User: The target is dUTPase from Salicibibacter halophilus.
Target sequence: MERLQRRGGDLMDLQKLLETQRELDESIIEKHNLQGMDRLPFLFQALIVELGEVQNDWRGFKFWSNDPNPREGLLEEYVDVTHFFLSIAIHQGWEKALFLYEEQVDGAIEEVEAKEDVSETFIELNNMITESYMKRESEEKIISYTLPEYFFRMAWGVFLAIGKEAFGFTLEQVEEAYFEKNQVNHERQANGY
Starting nanobody sequence: QVQLVESGGGLVQPGGSLRLSCAASGFTFRKSIMSWVRQAPGEGFEWVSSIGRLGRTYDGDSAKGRFTTSRDDAKNTLYLQMSNLQPEDTGVYYCATRLLFFPGEAYGSWGQGTQVTVSS

Folding the sequences together gives this model.
């Protein structure tokens, strides 16, 4: 599986993100004595909640508002969602599902571009996340992935495409913001949070 | 009911050309990403190419520089123009819808396939 990249050198070092996330997750598990706890439902709940915060900061579905512009915190919320995608991948052993070919990312971007409203894309993304959890015990295969793993892979691709096409984020911006946020999260855990 | 019917296969000499067609019905063709997939005798399936809703094409390694994928939304038809065919291009070529967003991976519905044989 190829490393995630786009034409022209806009790369995200997904292996480094996964390594960094694993260290944070292990720290949290040890600090709070969560060994043996089934964290999966909580991780998916957190993913859904943070995706809602992205939508709230994006504001594009608020046709009733006089302020249609995205909030300053949109990138931070996007990174919070990224955090939980990585955590679920590590928890489930689905790290390979996050590695997309360039063509797959570009195809997802075309789909987001083709839609009249990004709200439809968010609805589809929410459905993929929900299906990934609800089908979590399915052993049905799509290529080399289980069904829930493949829904997770699709959700990740759509999420990347929203960031690029709807929000204008580069992969470098997301990566830099992720590492800055991860540093803060480690400090919170070390200081008794 | 989704139906995909491939045609245009046949026997061709190395270096030759073929144009495959796929007639689609039972779904909103213009809103679907469409793909060509092939299977050589005794092998697994290989992604050949895809074309998105805005007409962008995504080519697998075997297709780059030699095959051109197009679509005619008014006729609900997908096309594959193959050139400079070689014996390793021999196989059954399938037209497929794709499972949501990804060129070159999982597919929803498939046609029956059309045989392409490249032999001297």
């Amino acid at each position: 599986m190829e490393r995630l990249q786009r034409r022209g050198g806009d790369l995200m070092d997904l292996q480094k993100l996964l390594e960094t996330q694993r260290e944070l997750d292990e720290s949290i598990i040890e600090k709070h004595n969560l060994q043996g706890m089934d964290r999966l439902p909580f991780l998916f709940q957190a993913l859904i909640v943070e995706l809602g915060e992205v939508q709230n900061d994006w504001r594009g579905f608020k046709f009733w508002s006089n302020d249609p512009n995205p909030r300053e915190g949109l990138l931070e919320e996007y990174v919070d969602v990224t955090h939980f995608f990585l955590s679920i991948a590590i928890h489930q052993g689905w790290e390979k599902a996050l590695f997309l070919y360039e063509e797959q990312v570009d195809g997802a971007i075309e789909e987001v571009e083709a839609k009249e409203d990004v709200s439809e894309t968010f609805i589809e993304l929410n459905n993929m996340i929900t299906e990934s959890y609800m089908k979590r015990e399915s052993e049905e295969k799509i290529i080399s992935y289980t069904l829930p793993e493949y829904f997770f892979r699709m959700a990740w691709g759509v999420f990347l495409a929203i960031g690029k096409e709807a929000f204008g984020f580069t992969l470098e911006q997301v990566e830099e913001a992720y590492f800055e946020k991860n540093q803060v999260n480690h400090e919170r855990q070390a200081n008794g949070y | 009911q989704v139906q995909l019917v491939e045609s245009g296969g046949g026997l061709v000499q190395p270096g030759g050309s073929l144009r495959l067609s796929c007639a689609a019905s039972g779904f909103t063709f213009r809103k679907s990403i469409m793909s060509w997939v092939r299977q050589a005798p005794g092998e697994g399936f290989e992604w050949v190419s895809s074309i998105g809703r805005l007409g962008r094409t995504y080519d697998g390694d075997s297709a780059k520089g030699r095959f051109t994928t197009s679509r005619d939304d008014a006729k609900n038809t997908l096309y594959l123009q193959m050139s400079n065919l070689q014996p390793e291009d021999t196989g059954v070529y399938y037209c497929a819808t794709r499972l949501l967003f990804f060129p070159g991976e999982a597919y929803g519905s498939w046609g029956q396939g059309t045989q392409v044989t490249v032999s001297s």

Expert: All structures and outcomes here are computed rather than measured, so real binding may differ.

User: Numbering each chain sequentially, what happens with L to T at position 54 in the binder's CDR2, plus L to P at position 100 in CDR3?

Expert: Predicted affinity falls sharply. In the starting design, our baseline, L54 rests against the target's helical E110, E113 and A114, and binder L100 touches target M154. The mutant has no reliable placement. Threonine may cover too little surface, or proline may distort CDR3, but their effects can't be separated.

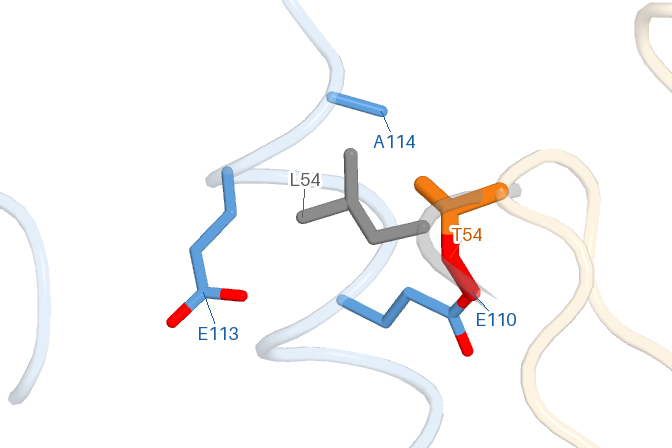
L to T at position 54 near target E110, E113 and A114, with the old side chain gray, the new one orange and the target blue. Here and below, any dashes link polar atoms that lie close in one sampled model; the discussion ignores those that don't recur across predictions.

User: What about G to Y at position 52 and R to L at position 56, both in CDR2?

Expert: This mutant ranks far lower. G52 only grazes target E110, while R56 lies against E110 and forms a salt bridge with target E113. Leucine cannot keep that bridge, and tyrosine may crowd the loop. Either could explain why no convincing complex emerges.

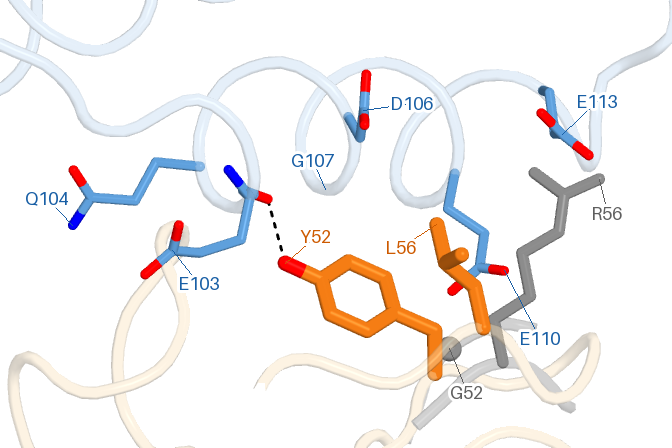
G to Y at position 52 and R to L at position 56, with target residues including D106, E110 and E113.

User: And G to K at position 55, in the same loop?

Expert: It is expected to be a weaker binder. Glycine and lysine both make a backbone hydrogen bond to target E110, and lysine gains no salt bridge despite the acidic surroundings. The contacts don't explain the drop, though the loop may need glycine's backbone freedom.

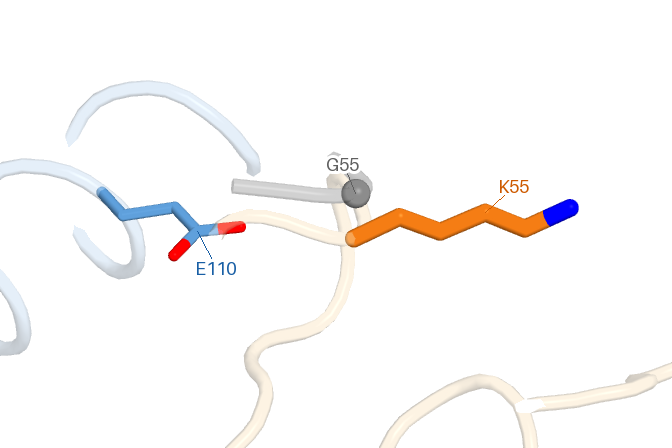
G to K at position 55, beside target E110.

User: How does L to I at position 54 fare?

Expert: It is predicted to destabilize the complex severely. Leucine's fit against target E110, E113 and A114, and its backbone hydrogen bond to E110, give way to an uncertain binding mode. Isoleucine is just as large and hydrophobic, so shape probably matters. Like the earlier threonine, it branches right next to the backbone.

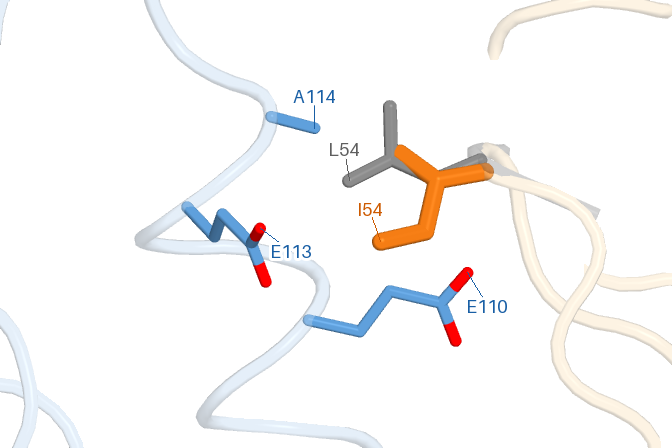
L to I at position 54, with target E110, E113 and A114.

User: What does Y to R at position 58 in CDR2 do?

Expert: Predicted affinity drops steeply. Y58 lies along target E103, D106 and G107 and hydrogen bonds to E110. Arginine could complement these acids, yet the mutant finds no dependable position. That suggests a flat ring with a hydroxyl suits this stretch of helix better than a flexible positive chain.

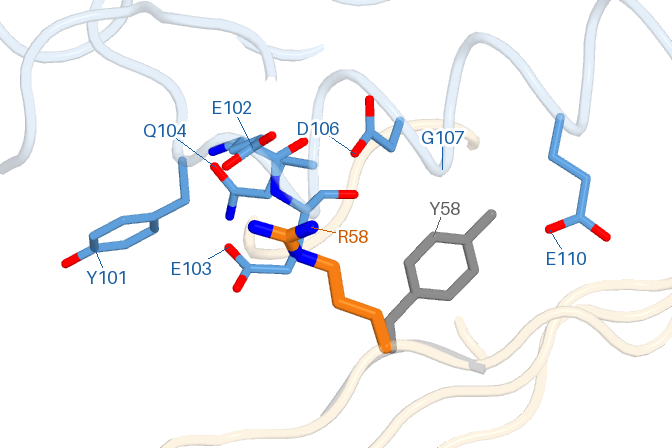
Y to R at position 58, overlaid on the baseline's pose, with target residues including E103, D106, G107 and E110.

User: Suppose we combine G to D at position 52 with E to K at position 105 in CDR3.

Expert: The pair ranks far below the baseline. Binder E105 forms a salt bridge with target R153, hydrogen bonds to Q104 and Y150, and touches I143. Lysine would put a positive charge by R153, while aspartate at 52 would put a negative one near target E110. Both repulsions are plausible, but the modelled complex is too uncertain to show either.

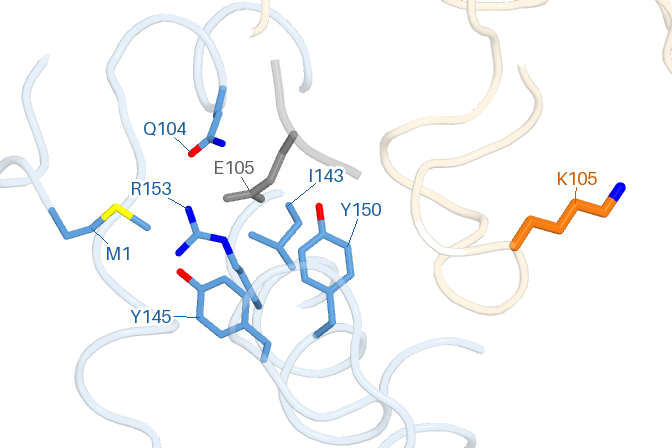
E to K at position 105, overlaid on the baseline's pose, with target residues including Q104, I143, Y150 and R153.

User: What about G to L at position 52 with F to L at position 101 in CDR3?

Expert: A much weaker binder is expected. F101 sits against target A108, E111, M128 and V158, a mostly hydrophobic patch that leucine may fill less well. The other leucine adds bulk where G52 skims target E110. With no trustworthy pose, neither change can be singled out.

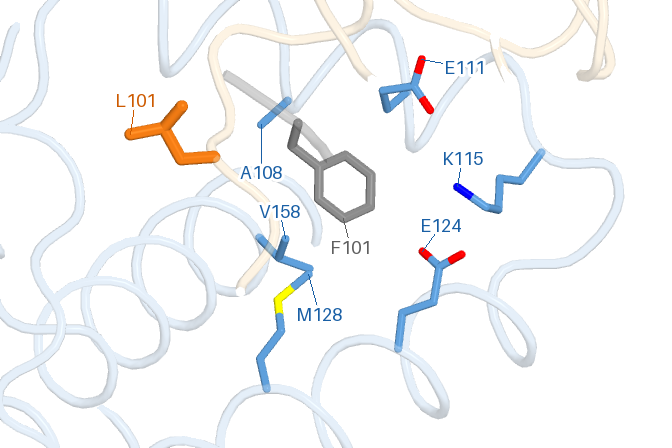
F to L at position 101, overlaid on the baseline's pose, with target residues including A108, E111, M128 and V158.

User: And R to M at position 56 alone?

Expert: Predicted affinity falls a long way. R56 contacts target E110 and pairs with E113, whereas the mutant cannot be placed reliably. Methionine keeps a long, flexible chain but has no charge, so the salt bridge likely matters. The earlier leucine here lacks that charge too.

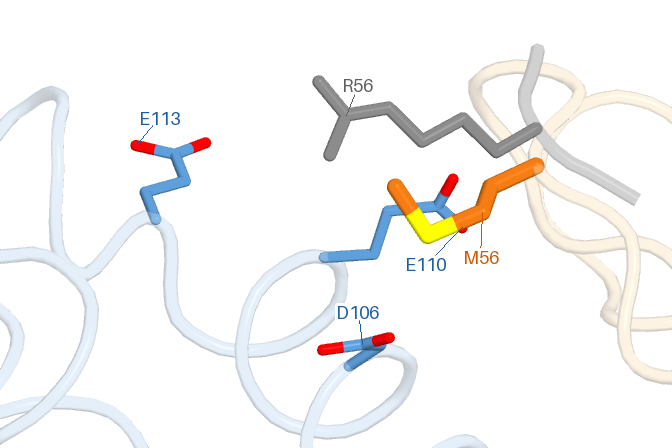
R to M at position 56, with target D106, E110 and E113.

User: What happens with L to T at binder position 100?

Expert: This change is predicted to stabilize the complex. Leucine touches target M154, while threonine settles against Y150. Binder F101 now reaches M154 and binder P103 meets target Q104, although Y58 loses touch with target E103. A smaller residue may let CDR3 seat itself better. This mutant becomes the baseline.

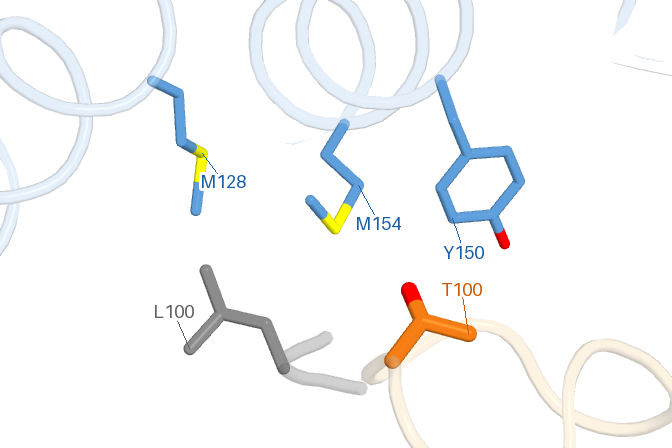
L to T at position 100, with target M128, Y150 and M154.

User: How about F to L at position 102 in CDR3?

Expert: It ranks lower. F102 nestles among target L100, Q104, R153, M154 and G157, and leucine no longer reaches M154 or G157. Y58 regains target E103 and binder P103 adds a backbone hydrogen bond to Q104, but these apparently don't make up for a less completely filled site.

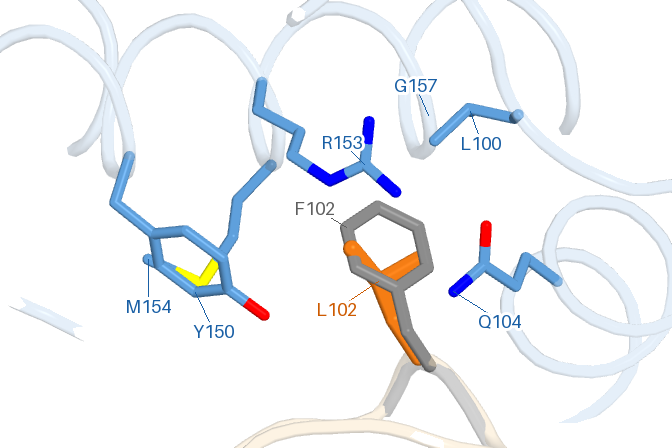
F to L at position 102, with target residues including L100, Q104, R153, M154 and G157.

User: What about I to Y at position 33 in CDR1, together with R to L at position 53 in CDR2?

Expert: The mutant is expected to be a stronger binder. I33 merely leans on target E111, whereas tyrosine hydrogen bonds to it. R53 has a salt bridge with E111 but sits near the like charge of target K115. Leucine gives up both, keeps the backbone hydrogen bond to E110 and contacts A114. Binder F101 also gains target G107. The new hydrogen bond and the relieved repulsion may each help, and both changes enter the baseline.

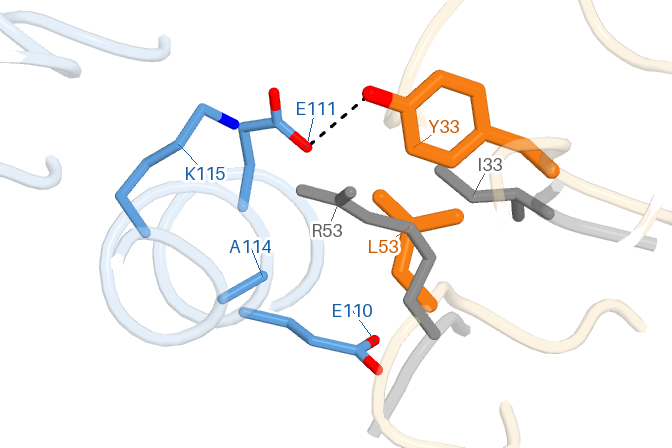
I to Y at position 33 and R to L at position 53, with target E110, E111, A114 and K115.

User: And P to K at binder position 103, in CDR3?

Expert: That is predicted to destabilize the complex greatly. The proline fits against target E103, Q104 and G107, and with lysine no credible arrangement appears. Proline's compact, rigid ring probably shapes the loop in a way that a positive charge near target E103 cannot replace.

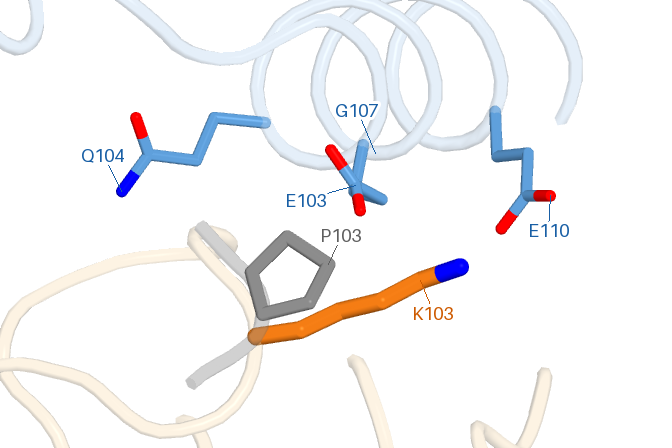
P to K at position 103, with target E103, Q104, G107 and E110.

User: What does T to G at position 100 do?

Expert: Predicted affinity is about unchanged. In the current baseline T100 touches target Y150 and M154, while glycine only brushes M154. Those side-chain contacts therefore seem dispensable, and the earlier gain may owe more to removing leucine than to adding threonine. The baseline keeps T100.

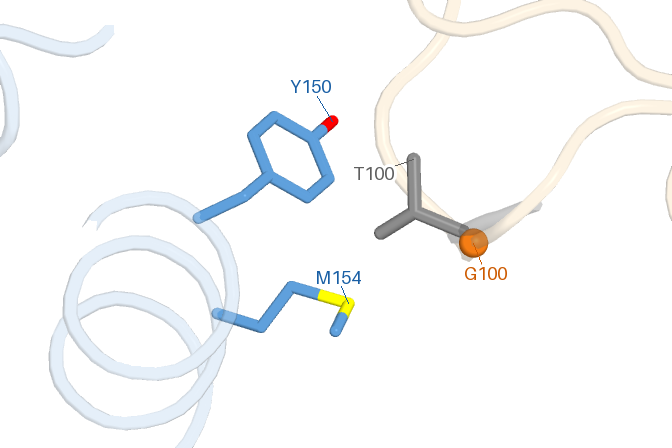
T to G at position 100, with target Y150 and M154.

User: What about R to Q at position 98 and T to N at position 100, both in CDR3?

Expert: Predicted affinity rises. Asparagine keeps the contact with target M154 and hydrogen bonds to Y150, which threonine only touches. Neither residue at 98 engages the target consistently. Binder Y33 adds packing and a hydrogen bond to the backbone of target E111, and Y58 regains E103, while binder P103 and A106 lose target G107 and Y150 respectively. The asparagine's bond is a plausible cause, but Q98 could act indirectly. Both carry forward into the baseline.

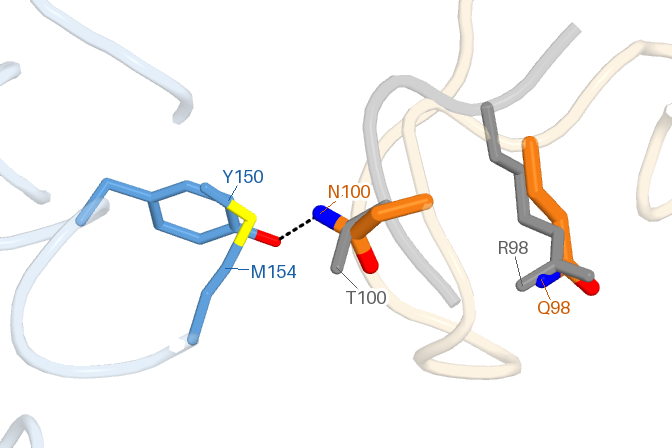
R to Q at position 98 and T to N at position 100, with target Y150 and M154.

User: How do Y to F at position 33 and F to E at position 102 fare together?

Expert: They rank far lower. Phenylalanine lacks the hydroxyl that Y33 offers target E111, and glutamate puts a charge where F102 meets target L100 and M154. Although target R153 is close enough to be a possible partner, the pose is unresolved, and either change could be responsible.

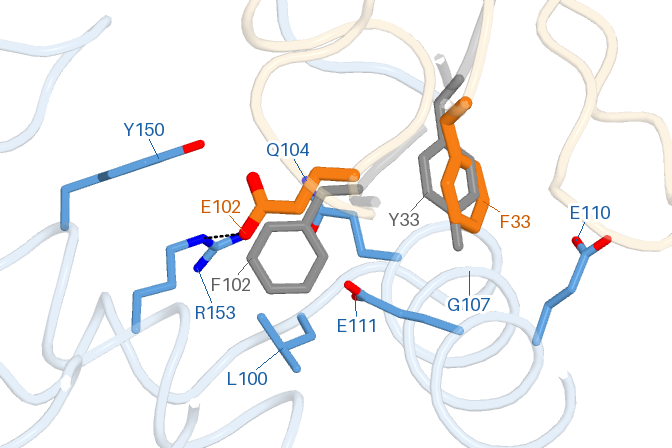
Y to F at position 33 and F to E at position 102, with target residues including L100, Q104, E111 and R153.

User: And G to A at position 52 with F to W at position 102?

Expert: This is expected to be a far weaker binder. Alanine, like glycine, hardly meets target E110. Tryptophan adds target Y150 and a hydrogen bond to Q104's backbone, but loses G157. Elsewhere, binder Y33 loses its bond to the backbone of target E111, L53 its backbone bond to E110, and framework W47 its contact with target E103. Extra bulk at either position may shift the binder, so the baseline stays.

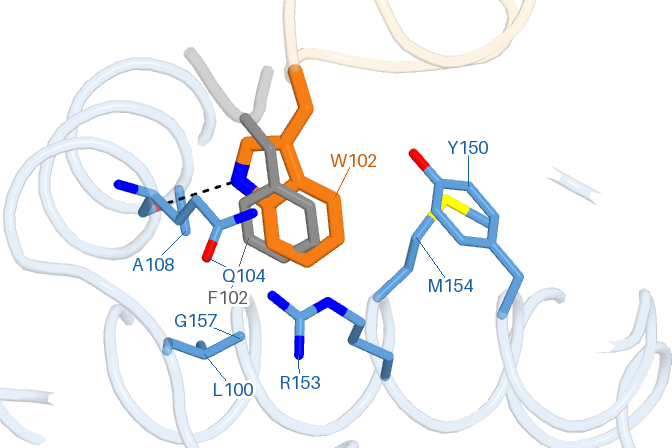
F to W at position 102, with target residues including L100, Q104, Y150, R153, M154 and G157.

User: Which design comes out best overall?

Expert: The baseline carrying Y33, L53, Q98 and N100 ranks far higher than the start, and its interface is predicted with confidence.
Final sequence: QVQLVESGGGLVQPGGSLRLSCAASGFTFRKSYMSWVRQAPGEGFEWVSSIGLLGRTYDGDSAKGRFTTSRDDAKNTLYLQMSNLQPEDTGVYYCATQLNFFPGEAYGSWGQGTQVTVSS

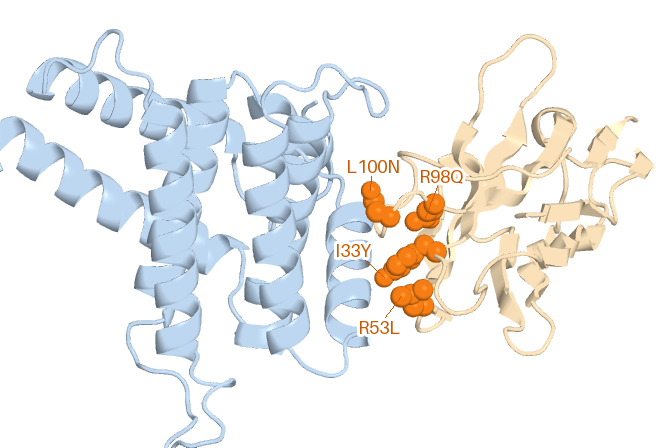
The whole final complex, with the target pale blue, the binder pale orange and side chains that differ from the start as orange spheres.

User: So what does this target want from a binder?

Expert: The predictions favor a CDR2 that grips target E110 through the backbone of positions 53 to 56. They prefer leucine's shape at 54, glycine at 55, a positive R56 for target E113, and Y58 lying along the helix. Hydrogen-bonding Y33 by target E111 and uncharged L53 near K115 are favored as a pair.

In CDR3, they favor phenylalanine at 102 for the site around target M154 and G157, and proline at 103. Position 100 does well with something smaller than leucine, best of all N100 alongside Q98. F101 on the hydrophobic patch and E105 facing target R153 look worth keeping, though neither is changed alone.

The predictions argue against branching next to the backbone at 54, losing the charge at 56, shrinking 102, or placing positive residues at 55, 58 or 103 just because the target helix is acidic. Glycine is also the safer choice at 52, since every mutant replacing it ranks far lower, although always with a second change.